The target was a TIGR02444 family protein from a Pseudomonadales bacterium.

Target sequence: MSAHESFWDYSCRVYALPGVSTLCLRLQNEHGQDVNMLLFAAWFAGTRGELSDALLQQALAFSQSWAGAVVRPLRGARGWLKETLEDLSPVSTLERDGMQELRTQIKALELRTEQYQQTRLEALVSDVVQALTARQQQHAMSVNLQRVAACYTQPSPALQEALSALCSALASA

Starting nanobody, numbered sequentially along the chain: QVQLVESGGALVQPGGSLRLSCAASGFDDGHYITRWYRQAPGKEREWVAGMLNFYPATSYEDSVKGRFTISRDDARNTVYLQMNSLKPEDTAVYYCNVEDDDDYWGQGTQVTVSS

Predicted complex (target, then binder):
Amino acid sequence: MSAHESFWDYSCRVYALPGVSTLCLRLQNEHGQDVNMLLFAAWFAGTRGELSDALLQQALAFSQSWAGAVVRPLRGARGWLKETLEDLSPVSTLERDGMQELRTQIKALELRTEQYQQTRLEALVSDVVQALTARQQQHAMSVNLQRVAACYTQPSPALQEALSALCSALASA
Amino acid sequence: QVQLVESGGALVQPGGSLRLSCAASGFDDGHYITRWYRQAPGKEREWVAGMLNFYPATSYEDSVKGRFTISRDDARNTVYLQMNSLKPEDTAVYYCNVEDDDDYWGQGTQVTVSS
């Protein structure tokens, strides 16, 4: 593969950087964003530049269906279990441990469905990469992130601030 | 209750090595991100290294790359920072940070590199 770094490897690497996971969660929870689509936009920018309209639409069509049917329902269950476990008064150790074990497995499955989404998105992308300068990569990343975000929610100053912060955090990679 | 305890900070000579440990307890699963930060006197806290506990992915600040290595021991639920070729500029309090749904910090361990 001429890109050298897979989409999943990229995503895991940038998550180890300061700020990236927090900004992604804010974009997801406060601005209705799909983190895997945002990361796809950034990964693509680094090796191939700006997303074409056709590629964006293909990625969006799959991701909206997959996230709606699989990822978000698992996330909802995981979240409900977290809140329920935090609200439990004294309950038998068996009941608490059973719920916690299930939550741990659901969290692992949720991660696997995100990996699957990334595999399907990567399959849309050709093996041909471009030699881009750092300036070209950062410009493309900003453009791609804004285009993906606009597919999910209306512009706002808070969204723009979060996207700009994410772009900056990813650029320190 | 989640707790992080750093250890291993010491006084060493330039060129020396140290290994810092961050022992974690109270976590409900292993899907979290561990990072090391440091803060020198009079300076802002700066990121040093990070890793995921569920995937072999690490990242390093440029000034420590090649000298520092982050690693983990799942059996002990402990993350390490191996620091080699230490320089006076590495003198700082080193903090362990773990991110899951929430953000957790240890109390720090002092590293001093001086002749």
């Amino acid at each position: 593969m001429s890109a050298h770094e897979s989409f999943w490897d990229y995503s895991c690497r940038v998550y180890a950087l300061p700020g990236v996971s927090t900004l992604c969660l804010r974009l997801q929870n406060e601005h209705g964003q799909d983190v895997n689509m945002l990361l796809f936009a950034a990964w693509f920018a680094g090796t191939r530049g700006e997303l074409s309209d056709a590629l964006l639409q293909q990625a969006l069509a799959f991701s909206q269906s997959w996230a709606g049917a699989v990822v978000r329902p698992l996330r909802g269950a995981r979240g409900w279990l977290k809140e329920t476990l935090e609200d439990l008064s004294p309950v038998s150790t068996l009941e608490r441990d059973g719920m916690q074990e299930l939550r741990t497995q659901i969290k692992a499955l949720e991660l696997r469905t995100e990996q699957y989404q990334q595999t399907r998105l990567e399959a849309l992308v050709s093996d041909v990469v471009q030699a881009l300068t750092a300036r070209q990569q950062q410009h493309a990343m900003s453009v791609n992130l804004q285009r993906v975000a606009a597919c999910y929610t209306q512009p706002s100053p808070a969204l723009q601030e979060a996207l700009s912060a994410l772009c900056s955090a990813l650029a320190s990679a | 209750q989640v707790q992080l305890v750093e250890s291993g900070g010491a006084l060493v000579q330039p060129g020396g090595s140290l290994r810092l440990s961050c022992a974690a307890s109270g976590f409900d699963d292993g899907h979290y991100i561990t990072r090391w930060y440091r803060q020198a006197p009079g300076k802002e806290r700066e990121w040093v290294a990070g890793m995921l506990n569920f995937y072999p992915a690490t990242s390093y600040e440029d000034s420590v790359k090649g000298r520092f290595t982050i690693s983990r021991d799942d059996a002990r639920n402990t993350v390490y920072l191996q620091m080699n070729s230490l320089k006076p500029e590495d003198t700082a309090v080193y903090y362990c940070n773990v991110e899951d749904d929430d953000d957790y910090w240890g109390q720090g361990t002092q590293v001093t590199v001086s002749s």

Every structure and every effect on binding described here came from modelling and scoring the interface, with nothing measured in the lab.

We begin in the nanobody's CDR1 with D29L, a candidate predicted to bind about as well as the starting design. The aspartate had formed a salt bridge with target K107, and leucine found no lasting partner. The pose also shifted: binder D28 traded its side-chain contact with target Q100 for one with T104, binder R35 lost its hydrogen bond to the target's Y15 backbone, and binder Y32 picked up target R103 and K107. Those gains may have offset the losses. The starting design remained the incumbent.

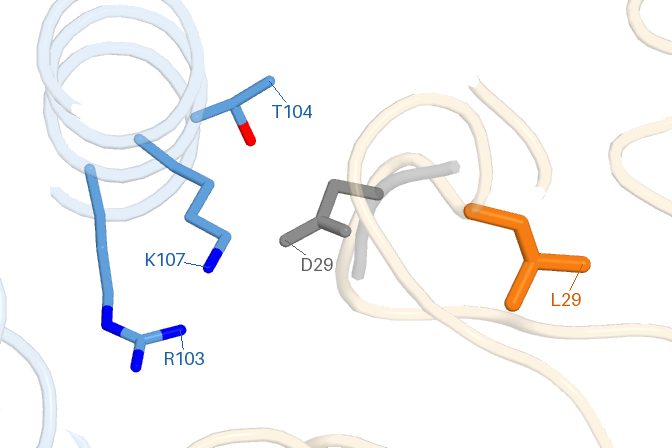
D29L beside target R103, T104 and K107, with the old side chain in gray, the new one in orange and the target's residues in blue. Here and below, any dashes link polar atoms that lie close in one sampled model; the text goes by what most predictions agree on, which may be fewer bonds.

The next swap, F54L in CDR2, also scored level with the incumbent. Phenylalanine had rested against target L111, while the smaller leucine made no consistent contact, and the neighboring binder Y55 eased away from target D9. Apparently the ring's contact with L111 contributed little in this setting. The swap was not kept.

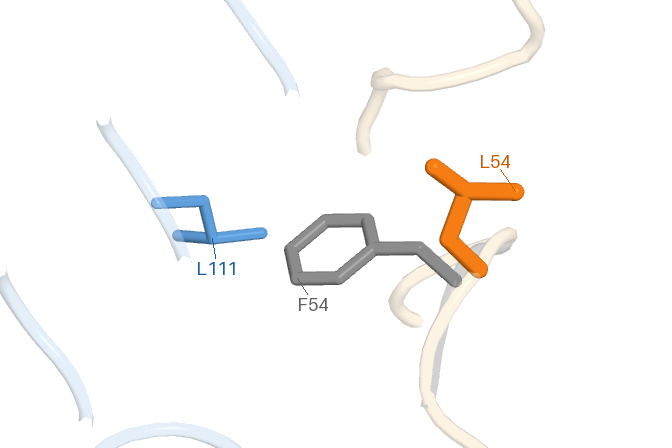
F54L, shown with target L111.

In CDR3, D101T was predicted to bind far more weakly. The aspartate had sat among the target's R78, K82 and R103, forming salt bridges with them and lying against the side chain of K82. With threonine, the model could not place the nanobody with confidence. A cluster of positive charges is a natural home for a carboxylate, and a short, neutral side chain probably left those charges without a partner. D101 stayed.

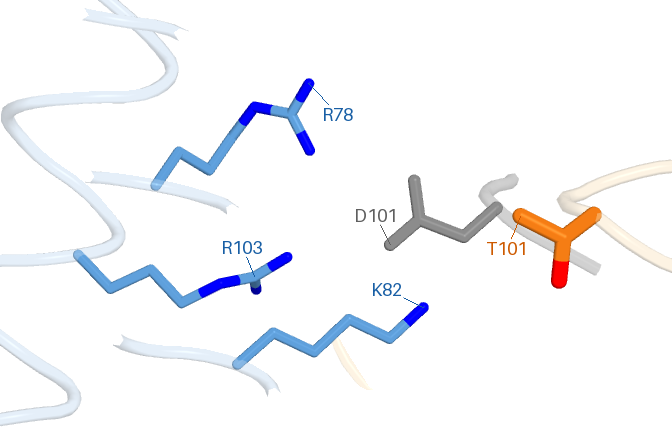
D101T, with target R78, K82 and R103.

G50W, in CDR2, scored far below the incumbent. The glycine had only grazed target A16, and the tryptophan version gave no reliable docked structure. Glycine has no side chain, so a position like this can matter for the room it leaves. The likeliest reading is that a large indole did not fit where the two proteins came close, and the swap was dropped.

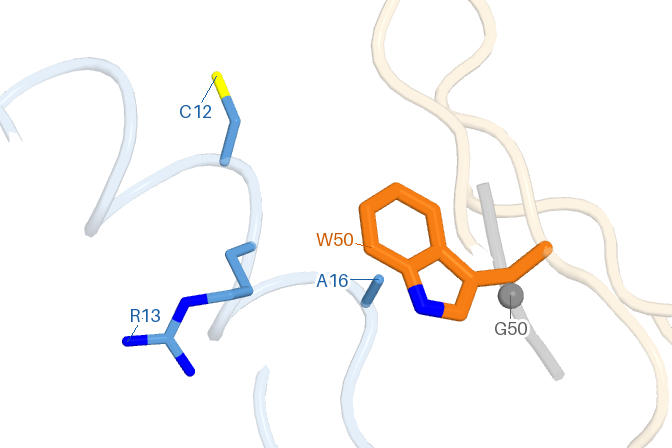
G50W, with target C12, R13 and A16.

Back in CDR1, the I33F candidate was expected to be a much weaker binder. Isoleucine had leaned on target Y15, and phenylalanine did too. The visible difference lay nearby, where binder R35 lost its hydrogen bond to the backbone of target L17. The bigger ring may have crowded that polar network, although so small a change in contacts hardly accounts for the size of the drop. The incumbent kept its isoleucine.

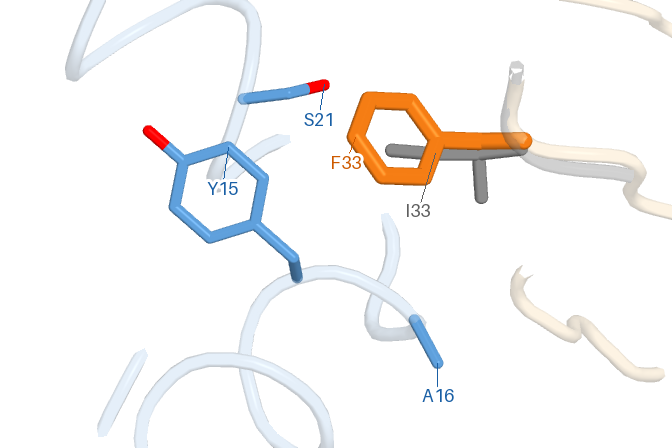
I33F, with target Y15, A16 and S21.

With the CDR3 swap E99I, the nanobody underperformed badly in silico. Glutamate had been hydrogen-bonded to target S21. Isoleucine, which has no polar group on its side chain, merely brushed that serine, and binder R35 lost its bond to the backbone of target A16. Since E99 and R35 both reached S21, they may have worked as one network that a hydrocarbon side chain could not sustain. This swap was set aside as well.

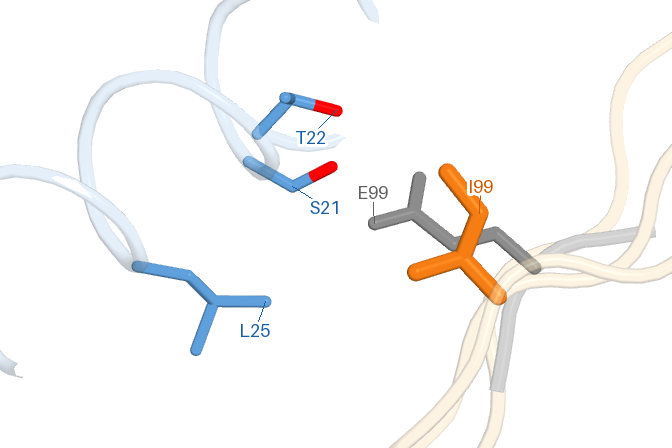
E99I, with target S21, T22 and L25.

The next candidate combined D29S, L52I and D101F, and it was predicted to bind far worse. In CDR1, serine gave up the salt bridge to target K107 for a glancing contact with T104. In CDR2, isoleucine kept leucine's contacts with target C12 and Y15 but missed A16. In CDR3, phenylalanine lay against target R78, replacing the aspartate's salt bridges to the basic cluster. Given what D101T had done alone, the missing charge at 101 is the natural suspect, but this candidate could not separate the swaps. None was kept.

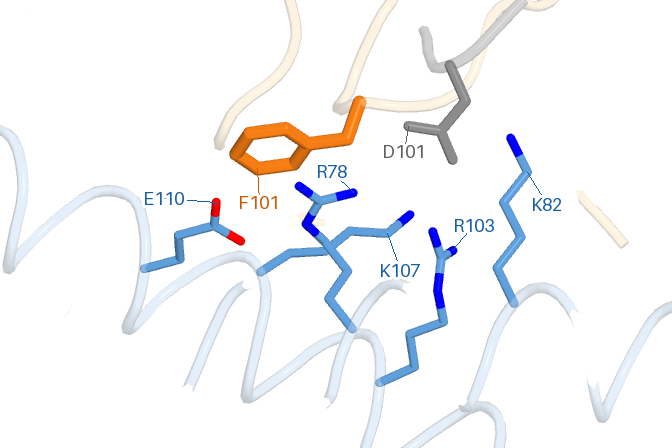
D101F, with target R78, K82, R103, K107 and E110.

I33N was predicted to bind much more weakly than the incumbent. Where isoleucine had made a nonpolar contact with target Y15, asparagine left the model without a dependable binding pose. Taken with I33F, this suggests that the position was particular about both shape and polarity, suiting a medium aliphatic side chain better than a ring or an amide. I33 stayed in place.

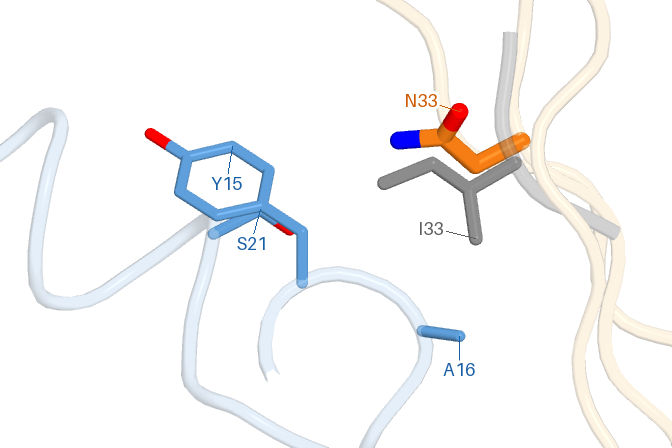
I33N, with target Y15, A16 and S21.

Then came H31Y, A57V and D103Q together, and this candidate outperformed the incumbent in silico. In CDR1, histidine had lain against target K107 and A108, and the longer tyrosine kept those contacts while reaching L111. In CDR2, valine added target R13 to alanine's contact with C12. In CDR3, binder D103 had had no regular partner, and glutamine just skimmed target T22. Meanwhile, binder D28 lost its hydrogen bond to target Q100.

Slightly larger side chains covering more of the target's helices could explain the gain, though no single swap can be credited. All three were carried forward in the new incumbent.

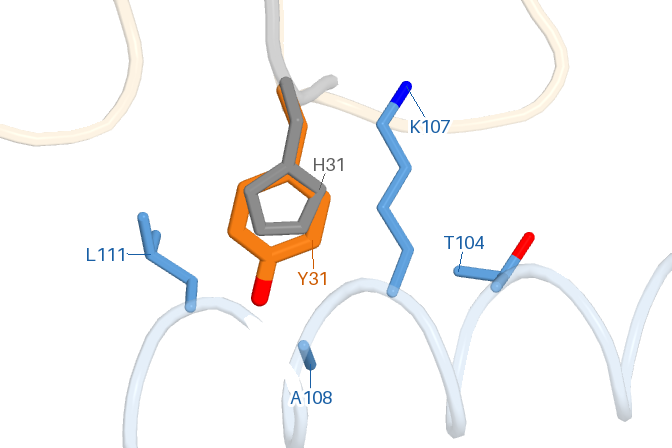
H31Y, with target T104, K107, A108 and L111.

On that background, D28T in CDR1 was predicted to bind more tightly. Aspartate and threonine both rested against target Q100, so the contacts did not explain the improvement. One possibility is that, with its hydrogen bond to Q100 already gone, the carboxylate was costly to hold at the interface, and a neutral side chain sat there more easily. The candidate became the incumbent.

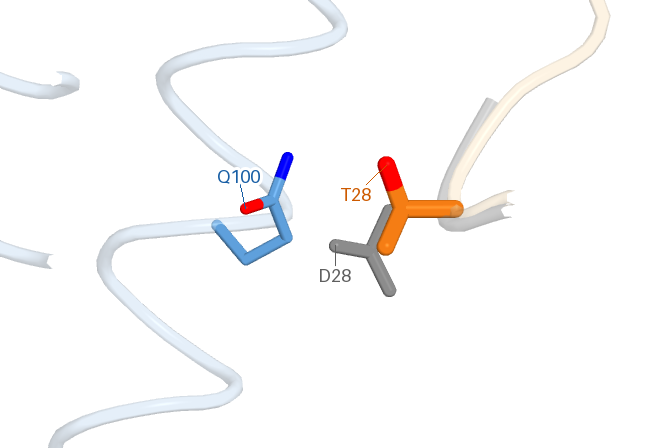
D28T, shown with target Q100.

Y55S, in CDR2, scored above that incumbent in turn. The tyrosine had spread across target W8, D9 and C12 and hydrogen-bonded to D9, whereas serine touched only C12. Other binder residues moved in, however. F54 now met target W8, D29 settled against K107, and the backbone of T28 formed a hydrogen bond to Q100, although I33 lost contact with Y15. Removing a bulky ring may have let the whole nanobody seat better, so a residue with many contacts of its own is not necessarily the best choice. S55 joined the incumbent.

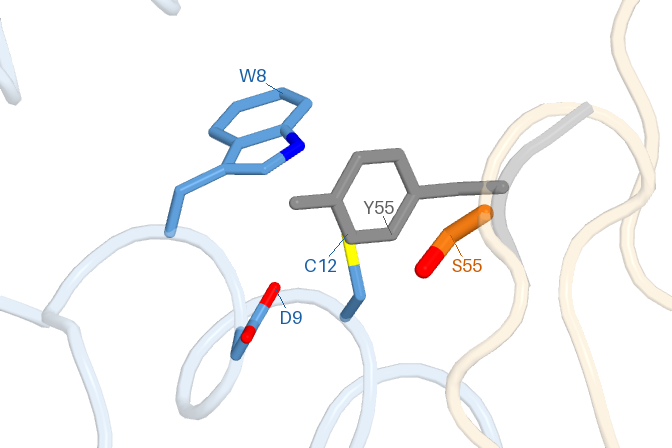
Y55S, with target W8, D9 and C12.

The CDR1 swap R35Y gave a candidate expected to be a far weaker binder. Arginine had hydrogen-bonded to the backbone of target Y15 and A16 and to S21. Tyrosine still lay against A16 but kept only the bond to Y15, and binder framework residue W47 lost its own bond to the A16 backbone. Binder I33 moved from target A16 to Y15, S59 gained contact with A16, and E99 bonded to T22, but these did not make up the difference. Arginine can donate hydrogen bonds in several directions at once, which a tyrosine hydroxyl probably could not replace. R35 was retained.

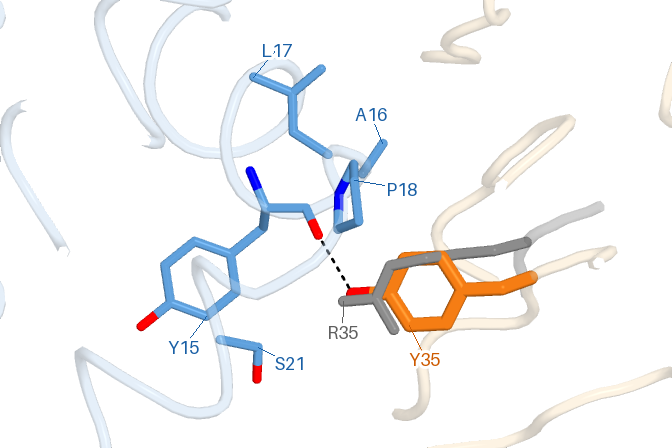
R35Y, with target Y15, A16, L17, P18 and S21.

A candidate carrying D29E, S59Y and E99S scored far below the incumbent. Beforehand, D29 had rested on target K107, S59 in CDR2 had hydrogen-bonded to the backbone of target R13, and E99 had bonded to target S21. Afterward, the model settled on no trustworthy pose. Tyrosine may have been too large for a spot so close to the target's backbone, or serine at 99 too short to reach S21. The blame could not be assigned, and all three swaps were discarded.

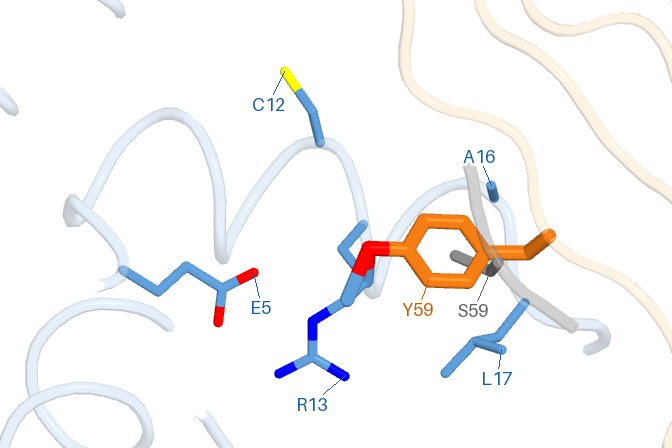
S59Y, with target E5, C12, R13, A16 and L17.

On its own, E99L was predicted to bind worse than the incumbent. Like isoleucine before it, leucine made only faint contact with target S21 where glutamate had formed a hydrogen bond. The backbone bond from binder T28 to target Q100 also disappeared. The penalty was milder than for E99I, though on a different background, and both results pointed to a need for a polar partner for S21. The glutamate stayed.

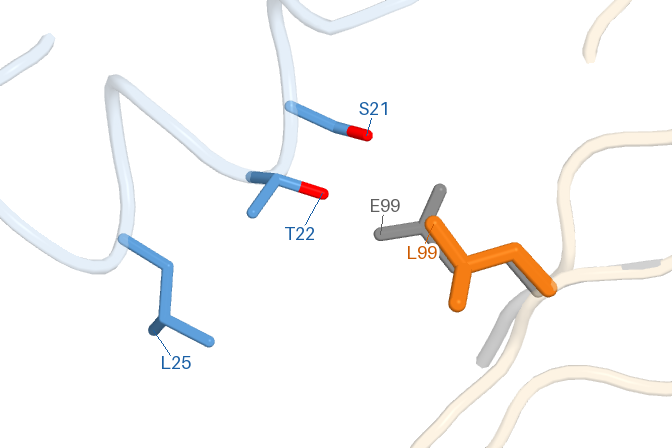
E99L, with target S21, T22 and L25.

S55A removed just a hydroxyl group, yet the candidate was predicted to bind far more weakly. Alanine touched target C12 as serine had. The losses came elsewhere in the binder: F54 left target W8, I33 left A16, and the T28 backbone lost its bond to Q100. Small size alone therefore could not account for serine's advantage over tyrosine. Its hydroxyl may have helped shape the CDR2 loop or suited the surrounding water, although the contacts did not show how. S55 was kept.

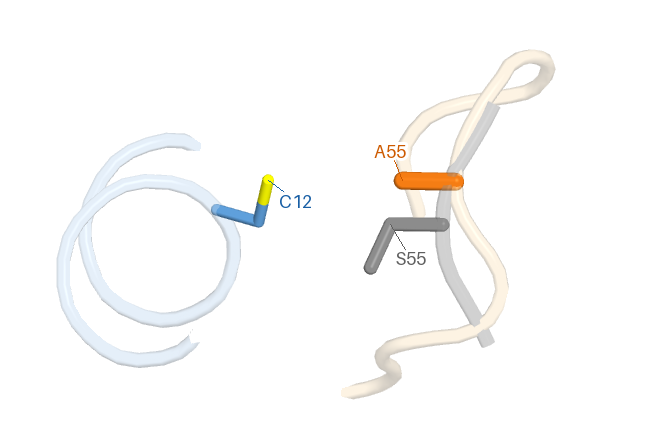
S55A, shown with target C12.

For D29T, predicted binding was essentially unchanged. Aspartate had lain against target K107, while threonine only lightly met R103, T104 and K107. Binder T28 lost its hold on target Q100, but F27 moved against that residue, and binder D102 gained a salt bridge to target K82. As with D29L, the interface seemed to absorb the swap by trading contacts. The incumbent stood.

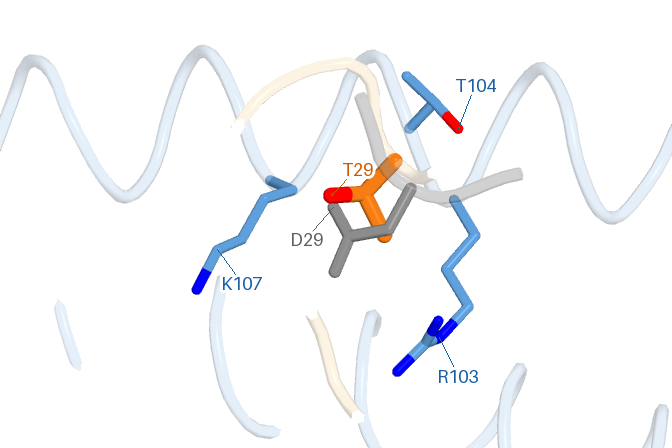
D29T, with target R103, T104 and K107.

The best design overall was the incumbent carrying D28T, H31Y, Y55S, A57V and D103Q. It was predicted to bind far better than the starting nanobody, with a confidently modelled interface.

Final sequence: QVQLVESGGALVQPGGSLRLSCAASGFTDGYYITRWYRQAPGKEREWVAGMLNFSPVTSYEDSVKGRFTISRDDARNTVYLQMNSLKPEDTAVYYCNVEDDDQYWGQGTQVTVSS

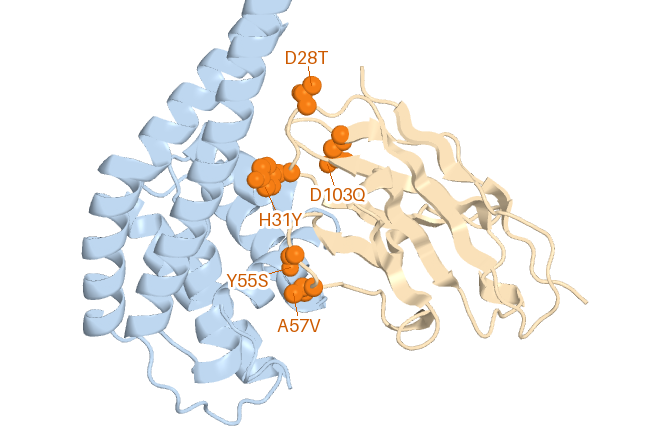
The final complex, with the target in pale blue, the binder in pale orange and the side chains that differ from the start as orange spheres.

So what did the predictions favor against this target? Above all, they favored keeping the binder's polar anchors: an aspartate at 101 facing the target's R78, K82 and R103, an arginine at 35 bonding to the backbone of Y15 and A16 and to S21, and a glutamate at 99 also reaching S21. Around target Y15 and A16, they favored a close fit, with isoleucine at binder position 33 and glycine at 50. The binder's W47, L52 and S59 completed that region, though none was tested alone.

Toward the edges, the models preferred threonine at binder position 28 beside target Q100, and serine specifically at 55 beside target C12. Tyrosine at 31, against target K107, A108 and L111, and valine at 57, against target D9 and R13 in the final model, were favored only as a set with glutamine at 103. Position 29 tolerated leucine or threonine and position 54 tolerated leucine, without predicted gain. Binder D102 ended up near the like charge of target E86, a possible repulsion that went untested.

The swaps to avoid, on these predictions, were those that removed the charge at 101, put a hydrocarbon side chain at 99, placed an aromatic ring at 33, 35 or 50, introduced an amide at 33, or took the hydroxyl from S55.